Reading an antibody interface on the sulfur carrier ThiS

A single histidine, sitting in a loop, is the only aromatic residue in this site on the sulfur carrier protein ThiS, from a Verrucomicrobiota bacterium. The rest is mostly strand, with methionines among many charged side chains, plus a little helix. Our binder is an antibody Fv with a heavy and a light chain. Nothing here is measured: the structures are models, and every verdict on binding comes from a computed assessment of the interface.

The target sequence: MKTEMGKIIVNGEMRECLLPCTVADLLKELDLKPTQVVVERNGEVLPKARMASVLLHHGDSVEIILPVAGG

The starting design: VH: EVQLVESGGALVQPGRSLRLSCAASGFTLSDFIMHWVRQAPGKGLEWVSGILGISGNAGYADSVKGRFTISRDNAKNSLYLQVNSLRAEDTALYYCVKDRTDSRTNKITPDAEEYWGQGTLVTVSS VL: DIVMTQFPLSLPVTPGEPASISCRSSQSLLFGEIDNFLDWYLQKPGQSPQLLIYLASNRASGVPDRFSGSGSGTDFTLKISRVEAEDVGVYYCMQDWINRTFGQGTRLEIK

In silico complex, binder last:
């Protein structure tokens, strides 16, 4: 698959990434594990089981939420 | 006081390899997206490759894919371009470029200026 | 790949006159309905390129206010309100939406 330096929005801010990549790849880039977070892609919650297979493309919007307070 | 100093350019025969280097000072290289851009004599600018600051993942122009490899050594604060299977059309002045965007946050910071080195010349001639 | 096309390729100008350079991309460079990933560069004779304008319309540090950028989507313009002798060189637009691509350059000359 051809990959390119492209752009996504992560938590409201632009981020350059090598795309396409999986959501799990993005989380690894951010030093986060799928078990630690809730992820919305383009406004839809993404189940943890799909994070390793769902591709992000140029212009996608991702919200990453850490639900554990204090920890 | 940001400085980028390229080296490693030479006159070589087709099919040979070179390693171009870029020594960076005045900033931490891994905090920024870095690029190689080349310019053939009398011609325009051509982006060659870029490397992401945090991950070190790399992108390449189609004209160099499979032949060129961008890399960095964070301990030496240096950027490299391994250029293999050189062709006549690779003849160019190769610039090291610091992107203005902090790759960690994609914010424009007060010292997030774009800088270009003076270039290192690769001449591929039989 | 995104193709960047500049017009004109050669631009002779009398000092004190305005100049305008156009750049068209083969795809929209508008990200998030806000930012256009289009930069302008000047390469003066014998020098490395220098950034003039980023994100279509923002002047880089130290760039005189006679330089301005405008446009959105696929059509962009660099304007010089009054050309000075030190403005001679080759002007490039560059997209960084996907990878990087430069236009072919516009040579600005004093006539």
């Amino acid at each position: 698959m051809k990959t390119e330096m492209g752009k996504i929005i992560v938590n409201g801010e632009m981020r350059e990434c090598l795309l396409p990549c999986t959501v799990a790849d993005l989380l690894k880039e951010l030093d986060l594990k799928p078990t630690q977070v809730v992820v919305e892609r383009n406004g839809e919650v993404l189940p943890k089981a799909r994070m390793a297979s769902v591709l992000l493309h140029h212009g996608d919007s991702v919200e990453i939420i850490l639900p554990v307070a204090g920890g | 006081e940001v400085q980028l100093v390229e080296s490693g350019g030479a006159l070589v025969q087709p099919g040979r390899s070179l390693r171009l280097s870029c020594a960076a000072s005045g900033f931490t290289l891994s905090d920024f997206i870095m690029h190689w851009v080349r310019q053939a004599p009398g011609k325009g600018l051509e982006w060659v490759s870029g490397i992401l600051g945090i991950s070190g993942n790399a992108g390449y122009a189609d004209s160099v894919k499979g032949r060129f490899t961008i890399s960095r050594d964070n301990a030496k604060n240096s950027l490299y371009l391994q250029v293999n299977s050189l062709r006549a059309e690779d003849t160019a002045l190769y610039y090291c470029v610091k992107d203005r965007t902090d790759s960690r946050t994609n914010k424009i910071t007060p010292d997030a200026e774009e800088y270009w080195g003076q270039g290192t010349l690769v001449t591929v001639s039989s | 790949d995104i193709v960047m096309t500049q017009f004109p390729l050669s631009l002779p100008v009398t000092p004190g006159e305005p100049a305008s350079i156009s750049c068209r991309s083969s795809q929209s460079l508008l990200f998030g309905e806000i930012d256009n990933f289009l930069d302008w560069y000047l390469q003066k004779p014998g020098q490395s390129p220098q950034l003039l304008i980023y994100l279509a319309s923002n002047r880089a540090s130290g760039v005189p206010d006679r330089f301005s950028g405008s446009g959105s989507g696929t059509d962009f313009t660099l304007k010089i309100s009054r050309v000075e002798a030190e403005d001679v060189g080759v002007y490039y637009c560059m997209q960084d939406w996907i990878n990087r691509t430069f236009g072919q350059g516009t040579r600005l000359e004093i006539k």

Residues are numbered sequentially along each chain, not by an antibody scheme. Binder residues are marked heavy or light. Each mutant carries one replacement and is compared with the current lead, which at first is the starting design.

What does light Phe37Tyr do in CDR-L1? It is predicted to be neutral. Both rings rest against target Lys7 and Met14, and the added hydroxyl finds no partner on the target. Nearby binder residues pick up a few contacts, but the lead is unchanged.

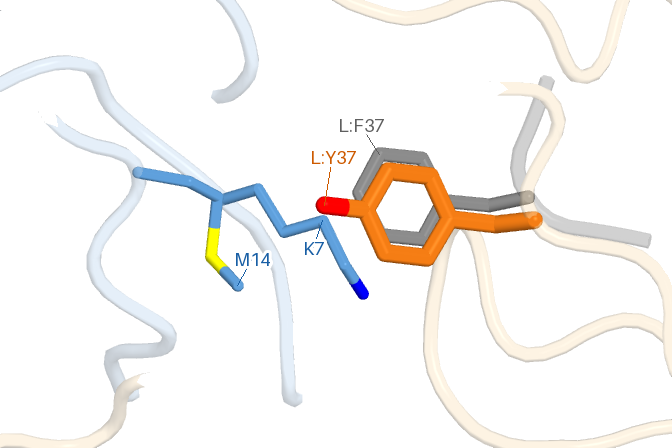
Light Phe37Tyr with target Lys7 and Met14; close-ups show the old side chain in gray, the new one in orange and target residues in blue. These views use one predicted model apiece and draw its polar contacts as dashes; the text counts only contacts that most of the models share.

How does light Ile98Pro fare in CDR-L3? It ranks far worse. The isoleucine lies against target Glu4 and His58, whereas the proline mutant yields no reliable model of the complex. Proline restricts the backbone, and may distort a loop that hydrogen bonds to the target on both sides of this position.

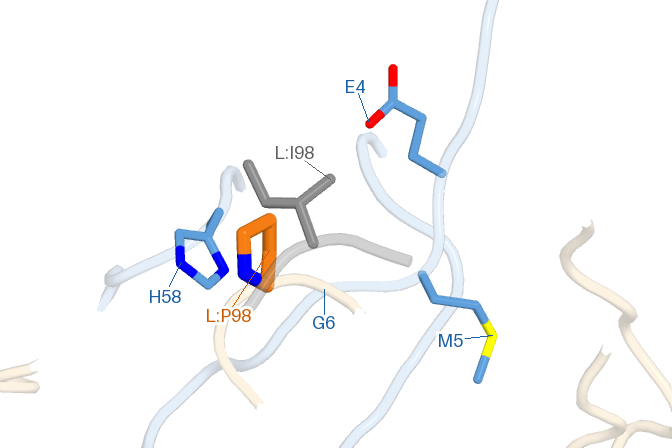
Light Ile98Pro with target Glu4, Met5, Gly6 and His58.

And light Phe31Gln, back in CDR-L1? It ranks about level with the current lead. The phenylalanine covers target Lys7, Ile8, Ile9 and Met14, while glutamine only grazes Met14. A new salt bridge between light Asp96 and target Lys7 may offset the lost packing.

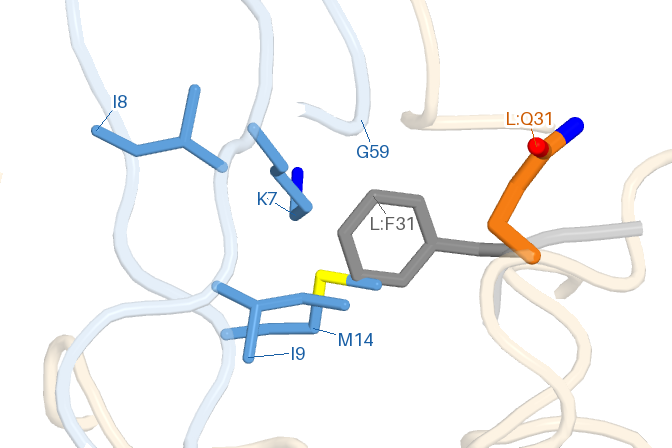
Light Phe31Gln with target Lys7, Ile8, Ile9, Met14 and Gly59.

What happens with light Asn99His? Predicted affinity falls sharply. This CDR-L3 asparagine sits against target Glu4 and holds the backbone of target Met5 with hydrogen bonds from both its main chain and its side chain. With histidine, the binder cannot be placed with confidence, perhaps because a ring does not fit so close to the strand.

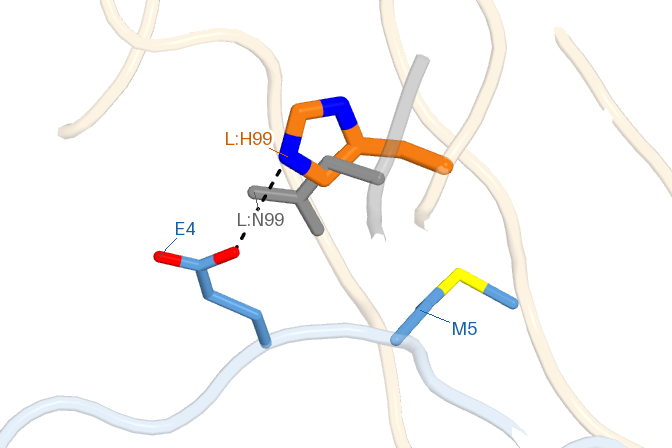
Light Asn99His with target Glu4 and Met5.

Does light Ile98Leu make a difference? Its predicted effect is neutral. Leucine takes over the same packing against target Glu4 and His58. The position seems to accept either branched hydrocarbon, which fits the idea that proline's problem lies in the backbone.

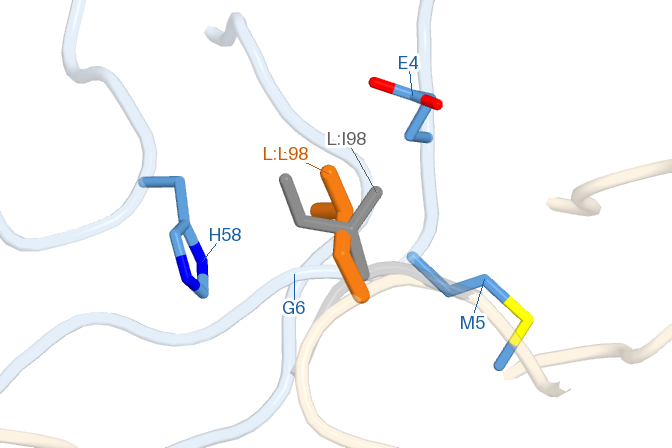
Light Ile98Leu with target Glu4, Met5, Gly6 and His58.

Where does light Asn99Glu land? It scores below the current lead. Glutamate keeps the hydrogen bonds to the backbone of target Met5 and adds packing on that residue, so lost bonds do not explain the drop. A plausible cost is the longer, negatively charged side chain beside target Glu4.

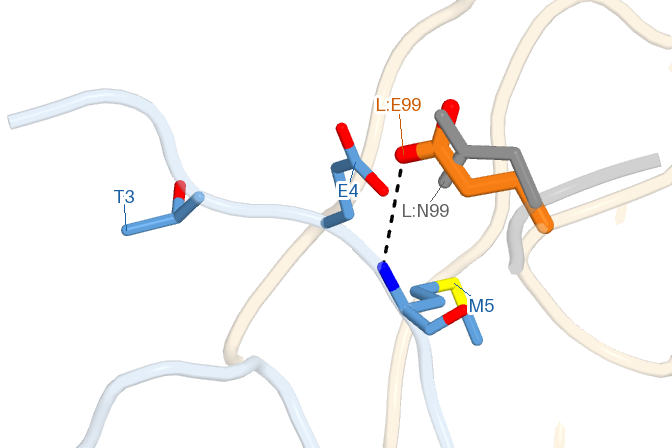
Light Asn99Glu with target Thr3, Glu4 and Met5.

What about heavy Ala58Ser, in CDR-H2? Predicted affinity stays about the same. Alanine and serine alike only brush target Leu18, leaving a hydroxyl little to do. Contacts gained elsewhere, including a salt bridge from heavy Lys107 to target Glu13, bring no clear benefit.

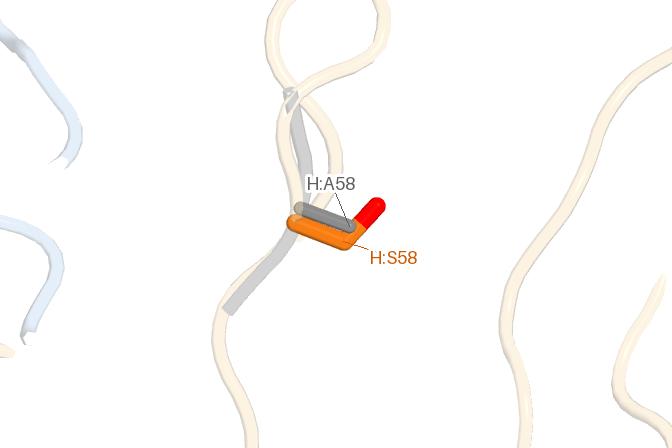
Heavy Ala58Ser, with no target residue near enough to be drawn.

How does heavy Ile33Tyr compare, in CDR-H1? It is predicted to bind more weakly. Isoleucine packs against target Glu16; tyrosine does too, and also hydrogen bonds to that residue's backbone. Further contacts appear elsewhere, so the contacts alone do not account for the decline. The larger ring may be awkward to accommodate.

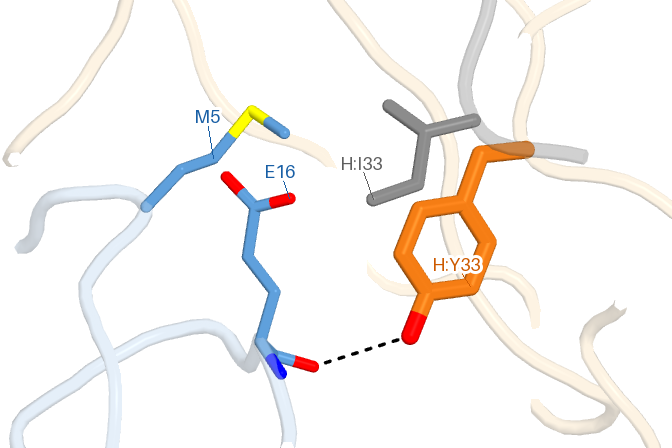
Heavy Ile33Tyr with target Met5 and Glu16.

What comes of heavy Leu52Asp, in CDR-H2? It is predicted to be strongly deleterious. Leucine lies over target Glu16 and Cys17, and with aspartate there is no trustworthy binding mode. Trading a nonpolar surface for a carboxylate right beside a glutamate probably costs packing and adds repulsion.

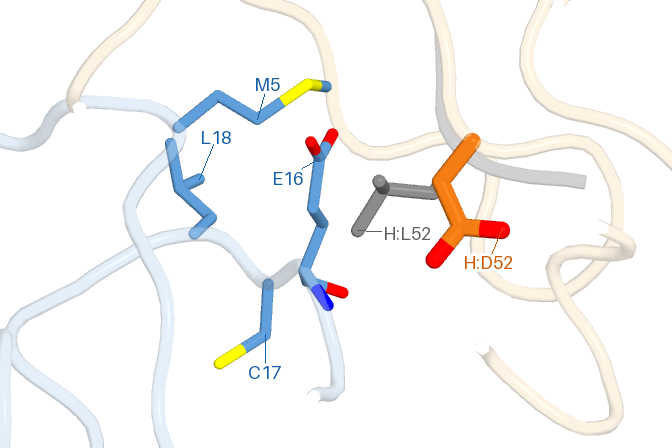
Heavy Leu52Asp with target Met5, Glu16, Cys17 and Leu18.

Does light Phe31Lys shift the ranking? Not appreciably. Like glutamine, lysine gives up the ring's broad contact and just skims target Met14. Light Asp96 again forms a salt bridge with target Lys7, and light Trp97 settles against target Met14 and His58, suggesting that neighbors can compensate here.

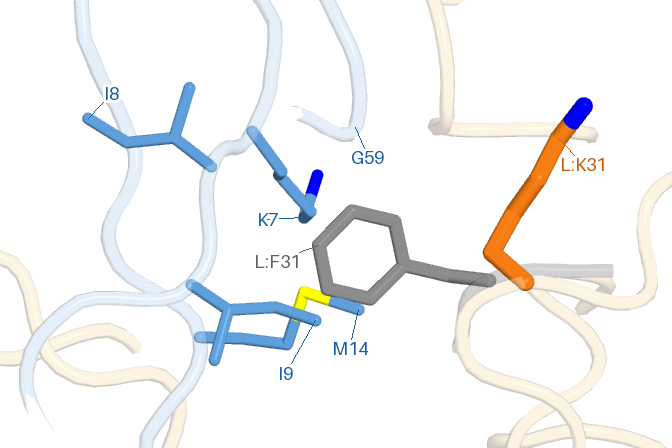
Light Phe31Lys with target Lys7, Ile8, Ile9, Met14 and Gly59.

What is the effect of heavy Gly59Arg, in CDR-H2? It scores far below the current lead. The glycine makes only glancing contact with target Met5 and Leu18, and the arginine mutant has no dependable docked structure. There may simply be no room for a long side chain: a residue that hardly touches the target can still matter by being small.

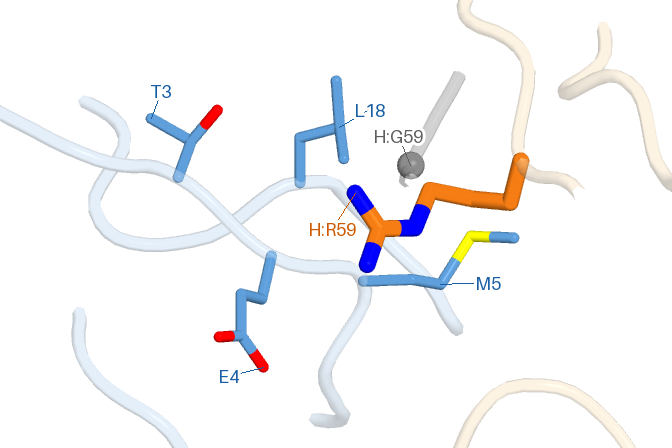
Heavy Gly59Arg with target Thr3, Glu4, Met5 and Leu18.

How about light Arg100Lys, in CDR-L3? Predicted affinity falls. Arginine forms a salt bridge with target Glu16, despite lying near the like-charged target Lys7, while lysine makes no consistent contact with the target. Positive charge alone seems insufficient, and the reach and broad hydrogen-bonding head of arginine are likely what count.

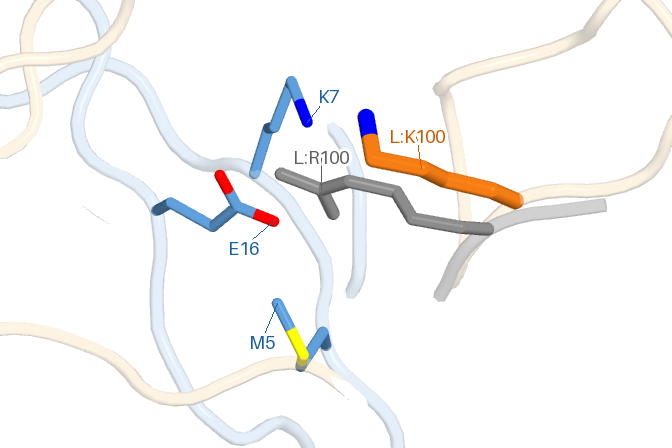
Light Arg100Lys with target Met5, Lys7 and Glu16.

What does light Trp97Tyr bring to CDR-L3? It ranks better and becomes the current lead. Tryptophan only skirts target Met5, Gly6, Lys7 and Gly59. Tyrosine packs against target His58 and hydrogen bonds to it, while its backbone bonds to target Lys7. Similar packing and the backbone bond also turn up with tryptophan in neutral mutants, so the hydrogen bond to the histidine is the likeliest source of the gain.

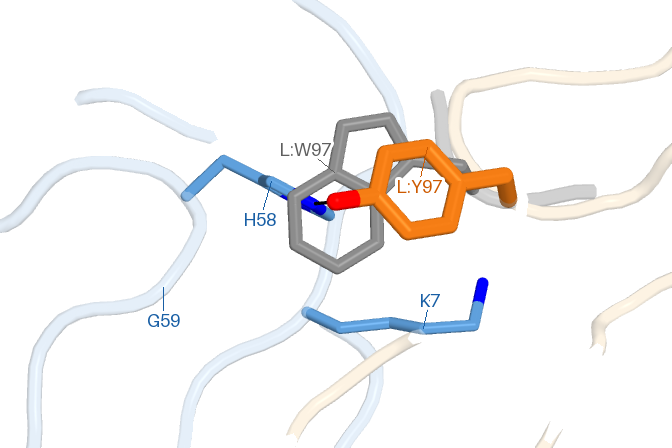
Light Trp97Tyr with target Lys7, His58 and Gly59.

With that tyrosine carried forward, how does light Arg100Glu do? It ranks worse. The salt bridge to target Glu16 disappears, and glutamate finds no lasting partner, not even target Lys7. Since lysine also loses this bridge and also scores lower, the missing bridge is a better common explanation than charge reversal.

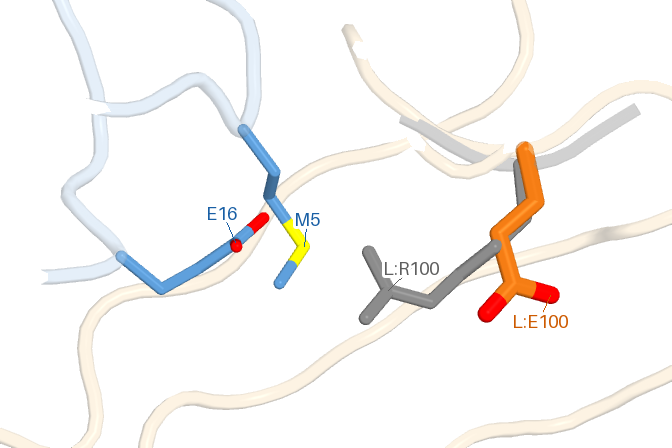
Light Arg100Glu with target Met5 and Glu16.

What follows from heavy Leu52Trp? The mutant is predicted to bind more weakly than the current lead. Tryptophan extends leucine's contact with target Glu16 and Cys17 to Met5 and Leu18, and hydrogen bonds to the Glu16 backbone. Those additions do not explain a loss, though crowding might. Together with the aspartate result, this suggests a spot suited to a medium-sized nonpolar residue.

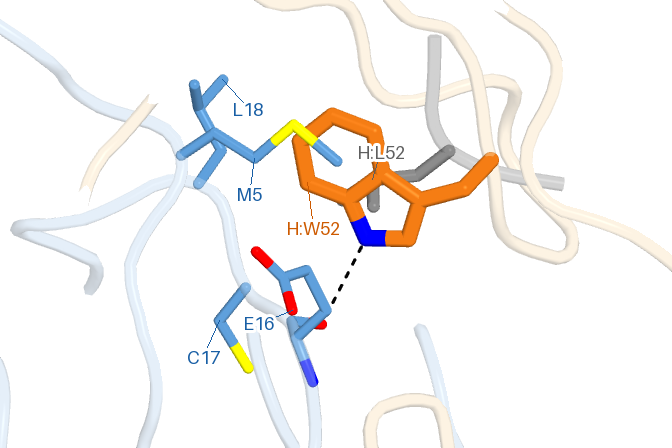
Heavy Leu52Trp with target Met5, Glu16, Cys17 and Leu18.

How is light Asn99Tyr received? It is predicted to be highly deleterious. Asparagine's close fit against target Glu4 and the Met5 backbone gives way to a complex that cannot be modelled reliably. Both rings tried here cost much more than the flexible glutamate, which points to tight space along the strand.

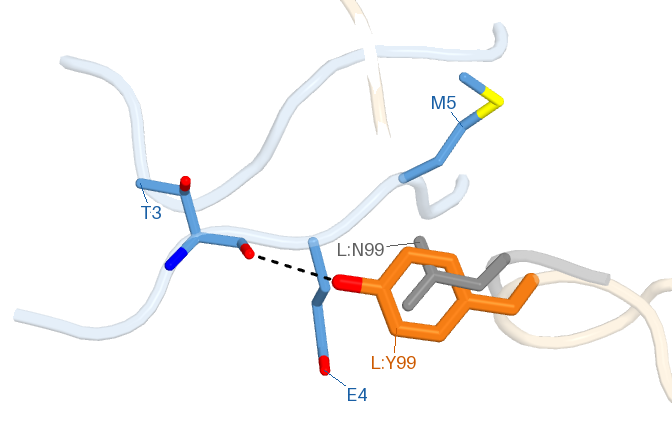
Light Asn99Tyr with target Thr3, Glu4 and Met5.

What does heavy Asn106Gly do in CDR-H3? Predicted affinity rises, and this mutant takes over as the current lead. Asparagine packs against target Arg15, whereas glycine only lightly meets target Met14, Arg15 and Glu16. Over in CDR-H2, heavy Ile54 gains packing and a backbone hydrogen bond with target Glu29. That bond also appears in mutants that rank worse, so it is not a full explanation. Removing the side chain may let the loop sit more comfortably.

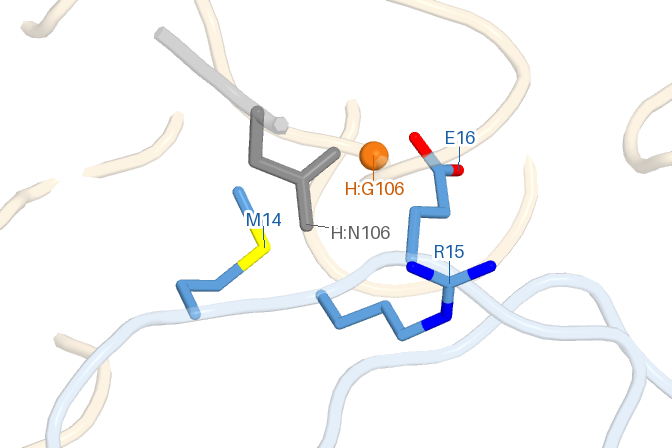
Heavy Asn106Gly with target Met14, Arg15 and Glu16.

The best design overall combines light Trp97Tyr and heavy Asn106Gly. It ranks far better than the starting design, and its interface is predicted with confidence.

The final sequence: VH: EVQLVESGGALVQPGRSLRLSCAASGFTLSDFIMHWVRQAPGKGLEWVSGILGISGNAGYADSVKGRFTISRDNAKNSLYLQVNSLRAEDTALYYCVKDRTDSRTGKITPDAEEYWGQGTLVTVSS VL: DIVMTQFPLSLPVTPGEPASISCRSSQSLLFGEIDNFLDWYLQKPGQSPQLLIYLASNRASGVPDRFSGSGSGTDFTLKISRVEAEDVGVYYCMQDYINRTFGQGTRLEIK

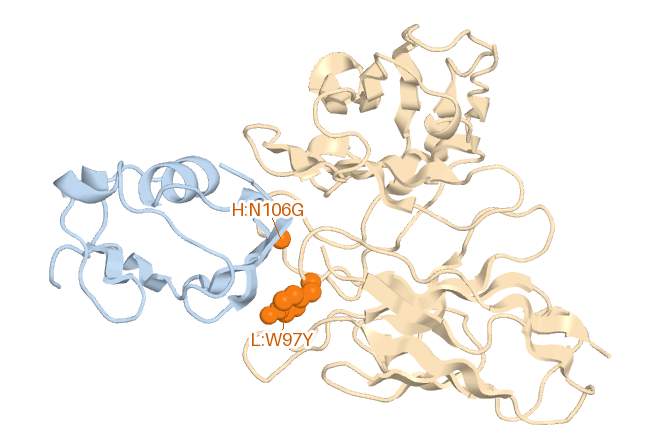
The final complex, with the target in pale blue, the binder in pale orange and the side chains that differ from the start as orange spheres.

So what does this target want? The predictions favor a CDR-L3 that follows the target from Glu4 to Lys7 and reaches His58. That means tyrosine at light 97 to bond with the histidine, isoleucine or leucine at light 98, a compact asparagine at light 99 for the Met5 backbone, and arginine at light 100 to pair with target Glu16. On the heavy chain, they favor the moderate nonpolar side chains of Ile33 and Leu52 against that same glutamate, and glycine at 59 and 106. The final model also has heavy Ile54 and Ser55 bonding to target Glu29, and salt bridges to target Lys2 and Glu13, though the binder residues involved are untested.

Light 31, light 37 and heavy 58 tolerate the replacements tried. The predictions argue against proline at light 98, rings or glutamate at light 99, lysine or glutamate at light 100, aspartate at heavy 52, and bulky residues at heavy 33, 52 and 59. On this surface, they favor side chains that fit closely over ones that merely touch more.